# Side-chain replacements in a minibinder for ribosomal protein uL18

The target is large ribosomal subunit protein uL18 from Petrotoga mobilis.

Target sequence: MIKQLDKKALRQKRHLRVRKNVRGTSEKPRLTVFKSQKHIYAQIIDDTKGVTLASASTTQKQLKEKLEKTWDENAAKEVGKLIAEKAKEKGITEIVFDRSGYKYHGKVKALAEAARETGLKF

Starting binder sequence: MSRREEIRELARRQAREVFERDPNADFTRYFRRIYKEYGIESEEEKDEFLDIFFETFEELKEEAERQ

This is the structural model for those sequences.
């Protein structure tokens, strides 16, 4: 029995609602992140066209050859730097950050902060 | 075939299908659909799927770039 006003009960009831989707545009595309046990992957997506404008990941040769570990916060920083560099090459300076359901800390935060430091505004 | 091996084989197949359809696809919708369709619920299973998916997808991209 879920207790009334219990934090867990409130989160469970909110789960029944359709989750809010972060949306990007051509002018302010969506930077989304995926992480797994071994890898970190980022995409910049124009949601109005349904296409990825840029991607960066620890599976790519540029980063794989540079990194001893592909899954730690340093790897996340390198992915963030790389995705921001690729965005700038395409004239993208503003994005909306999509945590993809992850909490904003650890690797996700490290990636986002590195992207900001490299010039993305969000 | 074990559950882990099933997930790994699924990840390879999905990476090939996504790459052939659109190498620039937004992965968000595909992963959500696959997790729902194949009952991938635990974080361990999702991690296994993503590791193999990303590695396979990148291998396919590298092959295409060399040709």
């Amino acid at each position: 029995m879920i207790k009334q006003l219990d934090k867990k009960a409130l989160r469970q009831k909110r789960h029944l609602r359709v989750r809010k989707n972060v949306r990007g545009t051509s002018e302010k595309p969506r930077l989304t992140v995926f992480k797994s046990q071994k890898h970190i992957y980022a995409q910049i997506i124009d949601d109005t066209k349904g296409v990825t404008l840029a991607s960066a990941s620890t599976t790519q040769k540029q980063l794989k050859e540079k990194l001893e570990k592909t899954w730690d916060e340093n790897a996340a920083k390198e992915v963030g730097k790389l995705i921001a560099e690729k965005a700038k090459e395409k004239g993208i300076t503003e994005i909306v950050f999509d945590r993809s359901g992850y909490k904003y800390h650890g690797k996700v935060k490290a990636l986002a902060e590195a992207a900001r430091e490299t010039g993305l505004k969000f | 075939m074990s559950r882990r091996e099933e997930i790994r084989e699924l990840a390879r197949r999905q990476a090939r299908e996504v790459f052939e359809r659109d190498p620039n696809a937004d992965f968000t919708r595909y992963f959500r659909r696959i997790y729902k369709e194949y009952g991938i619920e635990s974080e361990e299973e999702k991690d296994e799927f993503l590791d193999i998916f990303f590695e396979t997808f990148e291998e396919l991209k590298e092959e295409a770039e060399r040709q």

Every structure and outcome here is a computer prediction, with nothing measured in a lab.

Design 1. The starting binder's L50 rests against target S36. Would you expect L50K to improve, impair or maintain binding? Prediction: It likely improves, and this becomes the current lead. Lysine keeps the S36 contact and adds a hydrogen bond to the backbone of target K35, which leucine's side chain cannot make. That bond may explain the gain.

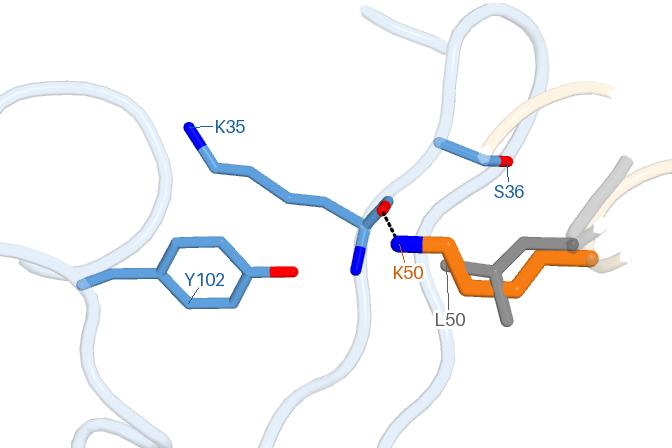
L50K beside target K35, S36 and Y102, with the old side chain gray, the new one orange and target residues blue. Throughout, dashed lines are the polar contacts of just the one model drawn; the description keeps to bonds found in a majority of the models.

Design 2. Binder A25 bonds through its backbone to target Q43 and T52, while binder D47, F54 and E58 touch target S36/Q37, F34/Y41 and T59/Q60, respectively. True or false: with A25E+D47A+F54M+E58G, binding falls below the current lead's? Prediction: True, by a wide margin. The binder shifts, position 25 loses its T52 bond, alanine loses a hydrogen bond to Q37, and glycine only grazes T59. Any of these could contribute.

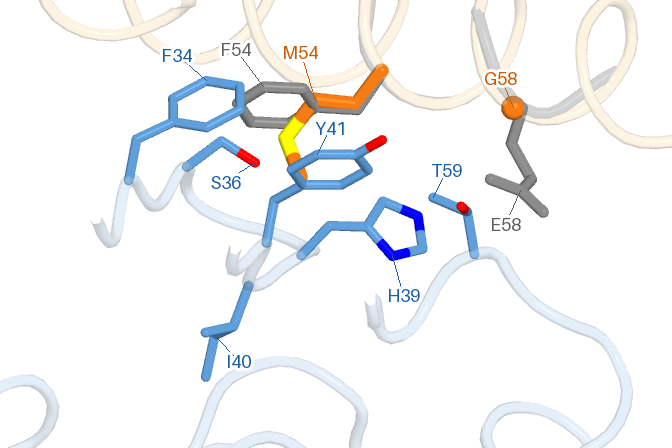
F54M+E58G near target F34, H39, Y41 and T59, with the old binder overlaid on the new pose.

Design 3. Binder T28 touches target F34, while binder Y35 has no lasting target contact. How would binding shift with T28D+Y35F? Prediction: It would likely weaken. Aspartate still meets F34, but the binder moves and its D51 loses a bond to the backbone of target K38. A charge beside an aromatic ring may be unwelcome, though Y35F could also matter.

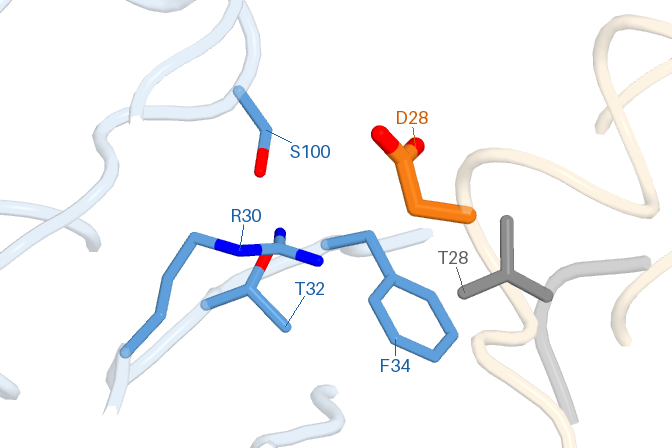
T28D beside target R30, T32 and F34.

Design 4. The binder's E41 sits in a loop without a regular target partner. Does E41Y improve, impair or maintain binding? Prediction: It likely impairs it. Tyrosine finds no partner either, and the contacts do not explain the decline.

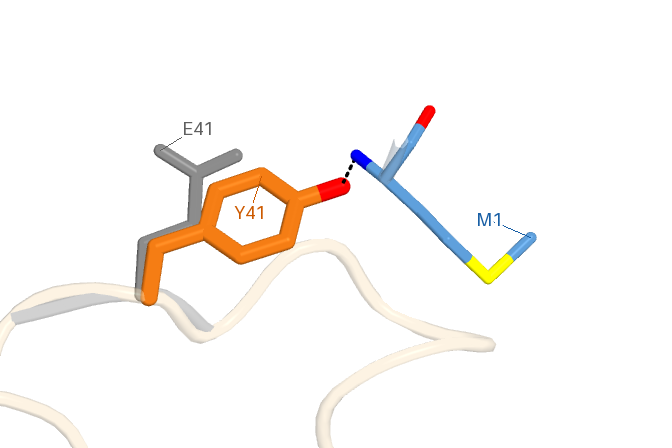
E41Y near target M1, with the old binder overlaid on the new pose.

Design 5. In the binder's third helix, D47 touches target S36 and bonds to the backbone of target Q37, while E58 lies against target T59 and Q60. True or false: D47S+E58Q binds less well than the current lead? Prediction: False; it binds better, and both replacements carry forward. Serine keeps the Q37 bond, and glutamine keeps glutamate's contacts. Shedding negative charge while staying polar may help, but neither replacement is tested alone.

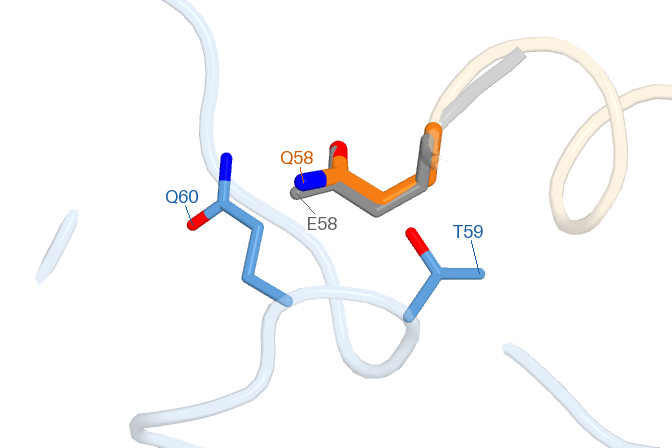
E58Q beside target T59 and Q60.

Design 6. Binder loop residue D26 forms a salt bridge with target R30, touches target I45 and sits near the like-charged target D47. What would D26P do to binding? Prediction: It would probably weaken it sharply. Proline lies against target I45 and G50 but cannot form the salt bridge, which seems a poor trade in this particular sequence.

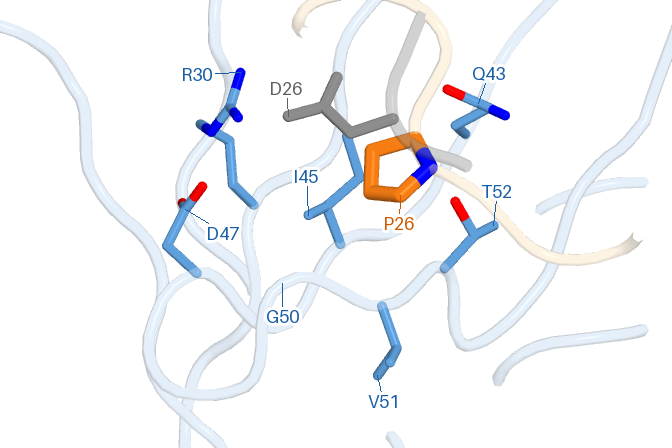
D26P among target R30, I45, D47 and G50.

Design 7. Binder F31, in the second helix, leans on target F34, and binder Q58 meets target T59 and Q60. Will F31M+Q58H improve, impair or maintain binding? Prediction: It likely impairs it severely. Histidine adds a bond to the T59 backbone, but methionine lets go of F34, and binder N24 loses its backbone-to-backbone bond with target T52. The losses plausibly outweigh the gain.

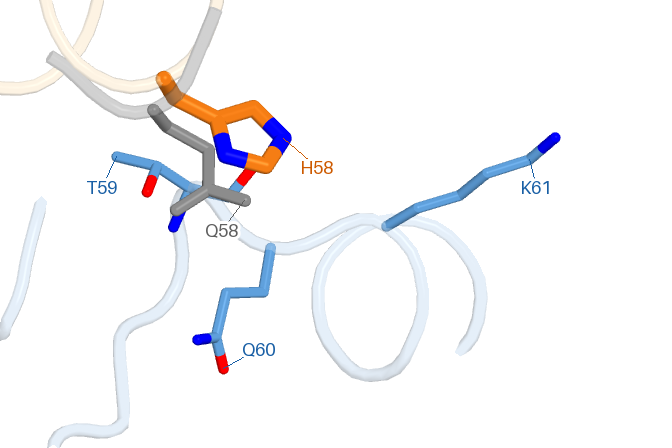
Q58H beside target T59, Q60 and K61.

Design 8. Binder F27 and F54 both press against target F34 and Y41, while binder S47 and D51 hydrogen-bond to the target's S36–K38 loop. True or false: F27W+S47Q+D51T+F54W falls short of the current lead? Prediction: True, far short. The binder cannot be placed reliably, so its new contacts are unknown. The bulkier tryptophans may crowd the aromatic patch, or the loop bonds may suffer.

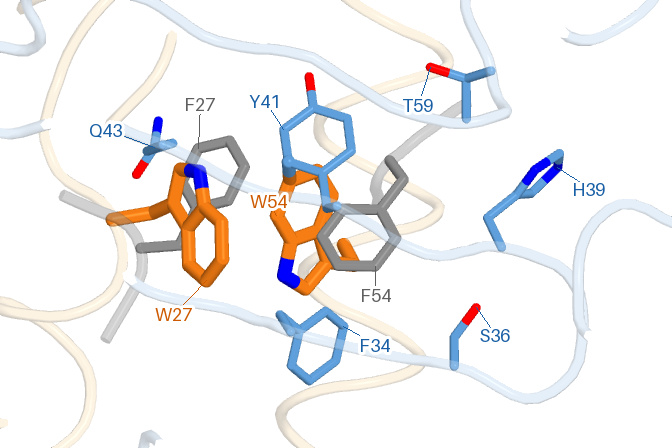
F27W+F54W with target F34, H39, Y41 and Q43.

Design 9. Binder F27 nestles against target F34, Y41 and Q43, and its neighbor T28 also touches F34. How would binding respond to F27I+T28D? Prediction: It would likely weaken greatly. Aspartate retains the F34 contact, but isoleucine merely brushes Q43, and position 27 loses its backbone bond to that residue. The missing ring is a plausible cause, although T28D may share the blame.

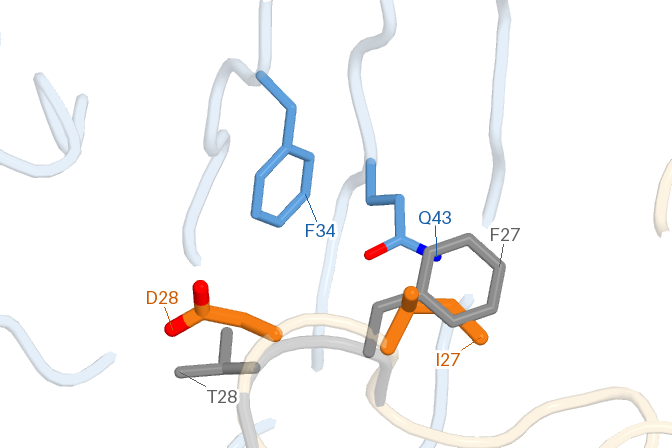
F27I+T28D near target F34 and Q43, with the old binder overlaid on the new pose.

Design 10. Binder D26 pairs with target R30, binder T28 and F54 touch target F34, and binder K61 grazes target S55. Is D26P+T28D+F54Y+K61R likely to improve, impair or maintain binding? Prediction: It likely impairs it heavily. Binder D28 takes over the R30 salt bridge but lies near target D98, tyrosine trades F34 for target H39, and arginine finds no lasting partner. Charge repulsion and altered aromatic packing could both contribute, and D26P already hurts this lead by itself.

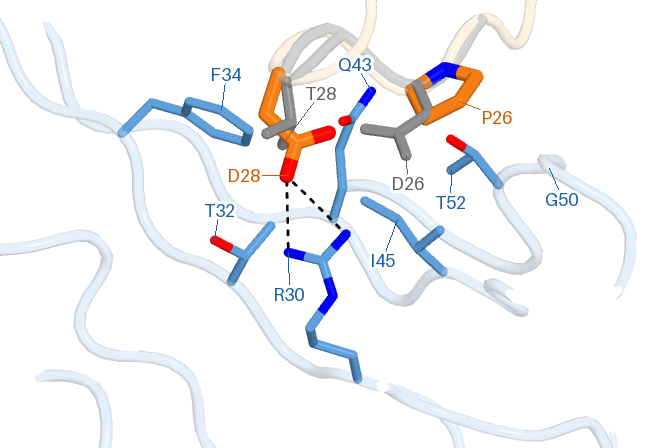
D26P+T28D near target R30, F34 and I45, with the old binder overlaid on the new pose.

Design 11. Binder N24, S47 and K50 bond to the target backbone at T52, Q37 and K35, respectively, and binder T28 touches target F34. True or false: N24S+T28K+S47K+K50W no longer binds as well as the current lead? Prediction: True; it binds much less well. No trustworthy placement emerges. Disturbing several polar anchors together may be too much, but no single replacement can be blamed.

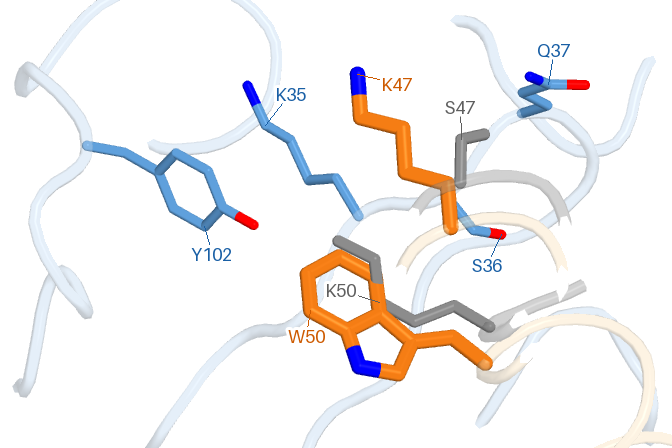
S47K+K50W with target K35, S36 and Q37.

Design 12. Binder K36, in the second helix, makes no persistent contact with the target. How would binding change with K36R? Prediction: It would probably not shift, so the current lead stays. Arginine keeps the positive charge and likewise leaves the target alone, which may be why it makes so little difference.

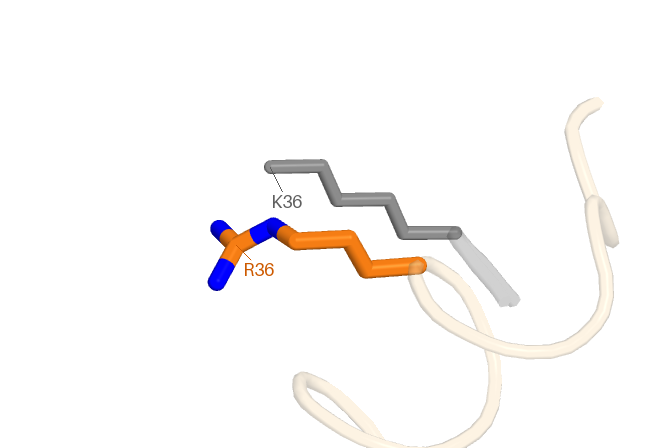
K36R, with no target residue near enough to draw.

Design 13. Binder E62, late in the third helix, only just reaches target K61. Should E62Y improve, impair or maintain binding? Prediction: It likely maintains it, and the replacement is not kept. Tyrosine lies against target K61 and bonds to its backbone, but extra contact at this edge of the interface apparently adds little.

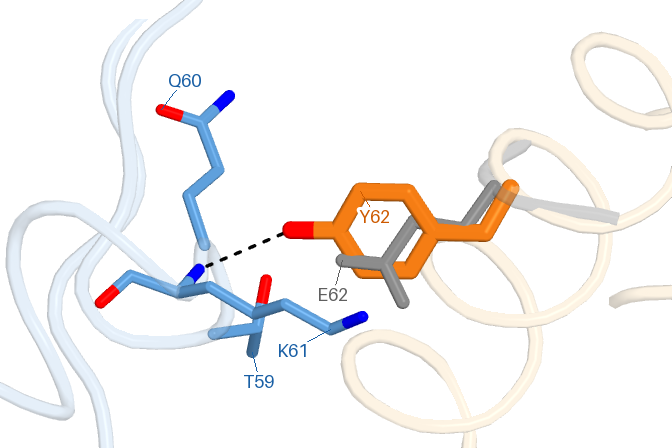
E62Y beside target T59, Q60 and K61.

Design 14. Binder D26 forms its salt bridge with target R30, while binder Y30, K36 and E41 have no regular target partners. True or false: D26P+Y30F+K36R+E41Y binds less well than the current lead? Prediction: False; it binds better, and all four replacements carry forward. Proline fits against target I45, G50 and V51, and binder T28 now hydrogen-bonds to R30, perhaps offsetting the lost salt bridge. The other new residues make no lasting target contact. Tried singly, D26P and E41Y hurt and K36R is neutral, so their effects seem to depend on context. Y30F is never isolated and cannot take the credit.

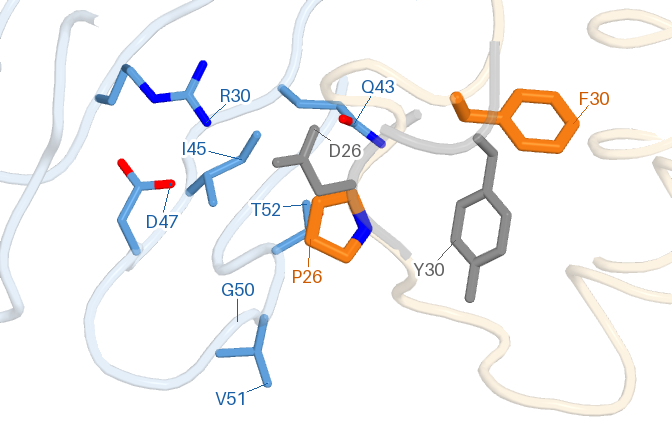
D26P+Y30F with target R30, I45, G50 and V51.

Design 15. Binder F27 and F54 cover target F34 and Y41, binder E55 engages target K38 and H39, and binder E62 skims target T59 and K61. What happens to binding with F27Y+F54L+E55R+E62L? Prediction: It would likely weaken drastically. The binder's position becomes too uncertain to read contacts. Arginine would turn a salt bridge with K38 into a meeting of positive charges, though the aromatic changes could matter as much.

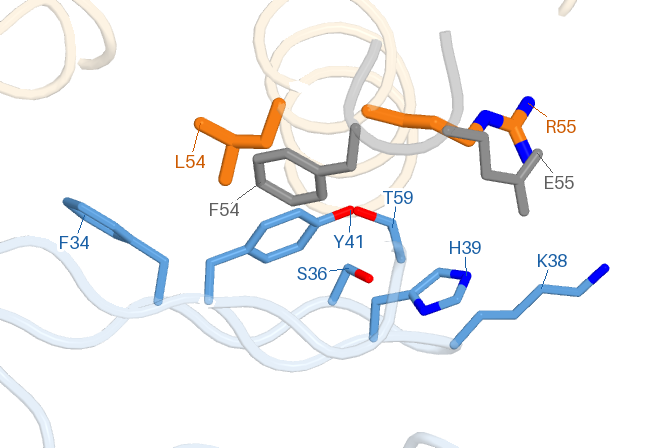
F54L+E55R with target F34, K38, H39 and Y41.

Design 16. Binder Q58 rests against target T59 and Q60. Would Q58F improve, impair or maintain binding? Prediction: It likely impairs it greatly. The new ring meets target Y41 instead, and the binder shifts. Its F27 loses target Y41, its F31 loses target F34, and its S47 loses the bond to target Q37. The added phenylalanine may compete for an aromatic patch that is already well occupied.

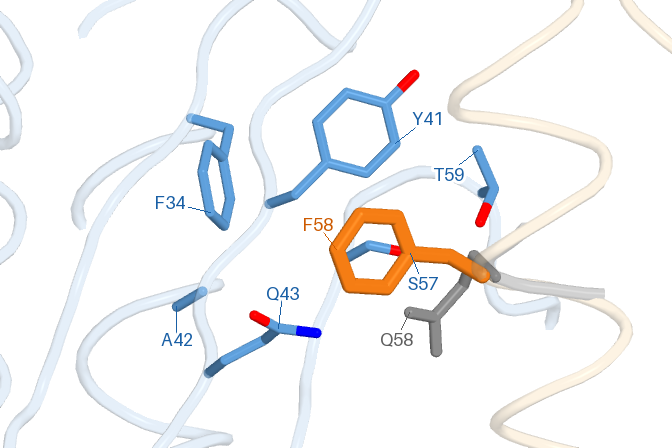
Q58F near target F34, Y41 and T59, with the old binder overlaid on the new pose.

Design 17. Binder F27 sits against target F34, Y41 and Q43. True or false: F27Q loosens binding relative to the current lead? Prediction: True, and dramatically. No dependable bound arrangement is found. Because this replacement comes alone, it is the clearest sign that the patch favors a large nonpolar ring over a flexible polar amide.

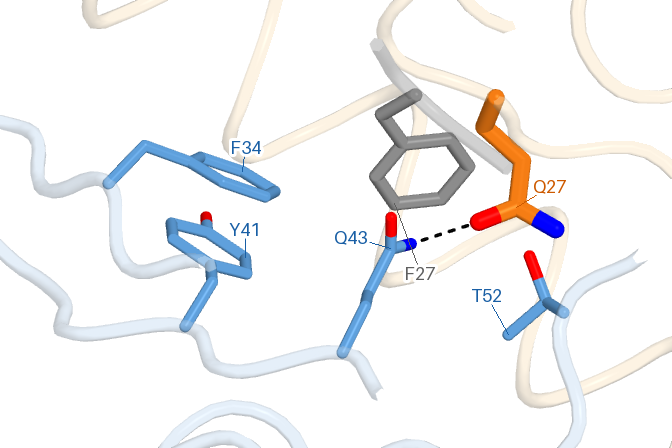
F27Q with target F34, Y41 and Q43.

Design 18. Binder T28 bonds to target R30 and binder K50 to the backbone of target K35, while binder F30 and Y35 lack lasting target contacts. How would binding shift with T28P+F30A+Y35F+K50M? Prediction: It would likely become much weaker. Proline and methionine lose those hydrogen bonds, and the binder moves, bringing its R29 near the like-charged target R30. Shrinking F30 might also unsettle the binder's own fold, but these effects cannot be separated.

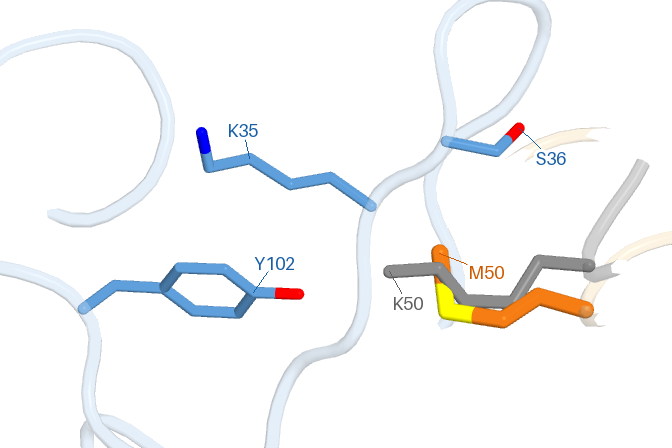
K50M beside target K35, S36 and Y102.

The best overall is design 14, which carries D26P+Y30F+K36R+E41Y+D47S+L50K+E58Q and is predicted to bind far better than the starting binder.

Final binder sequence: MSRREEIRELARRQAREVFERDPNAPFTRFFRRIYREYGIYSEEEKSEFKDIFFETFQELKEEAERQ

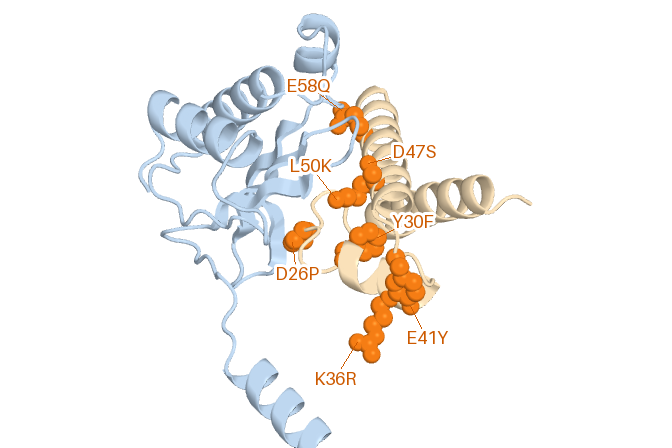
The final complex, with the target pale blue, the binder pale orange and side chains that differ from the start as orange spheres.

For this target, the predictions favor a core of phenylalanines at binder positions 27, 31 and 54, covering the strand surface around target F34 and Y41. The evidence is strongest for F27, since the others change only in combinations. Next to that core, the backbone of binder N24 and A25 bonds to target T52 and Q43. Target R30 appears to want a polar partner, either binder D26 or, in the best design's proline-containing loop, binder T28.

Along the binder's third helix, the predictions favor polar side chains: S47, K50, D51 and E55 facing the target's K35–H39 stretch, and Q58 beside target T59 and Q60. They argue against removing the ring at binder position 27, adding phenylalanine at 58, or replacing several core residues and polar anchors at once. Positions outside the interface also deserve care, because a replacement that hurts predicted binding alone can still belong to a better combination.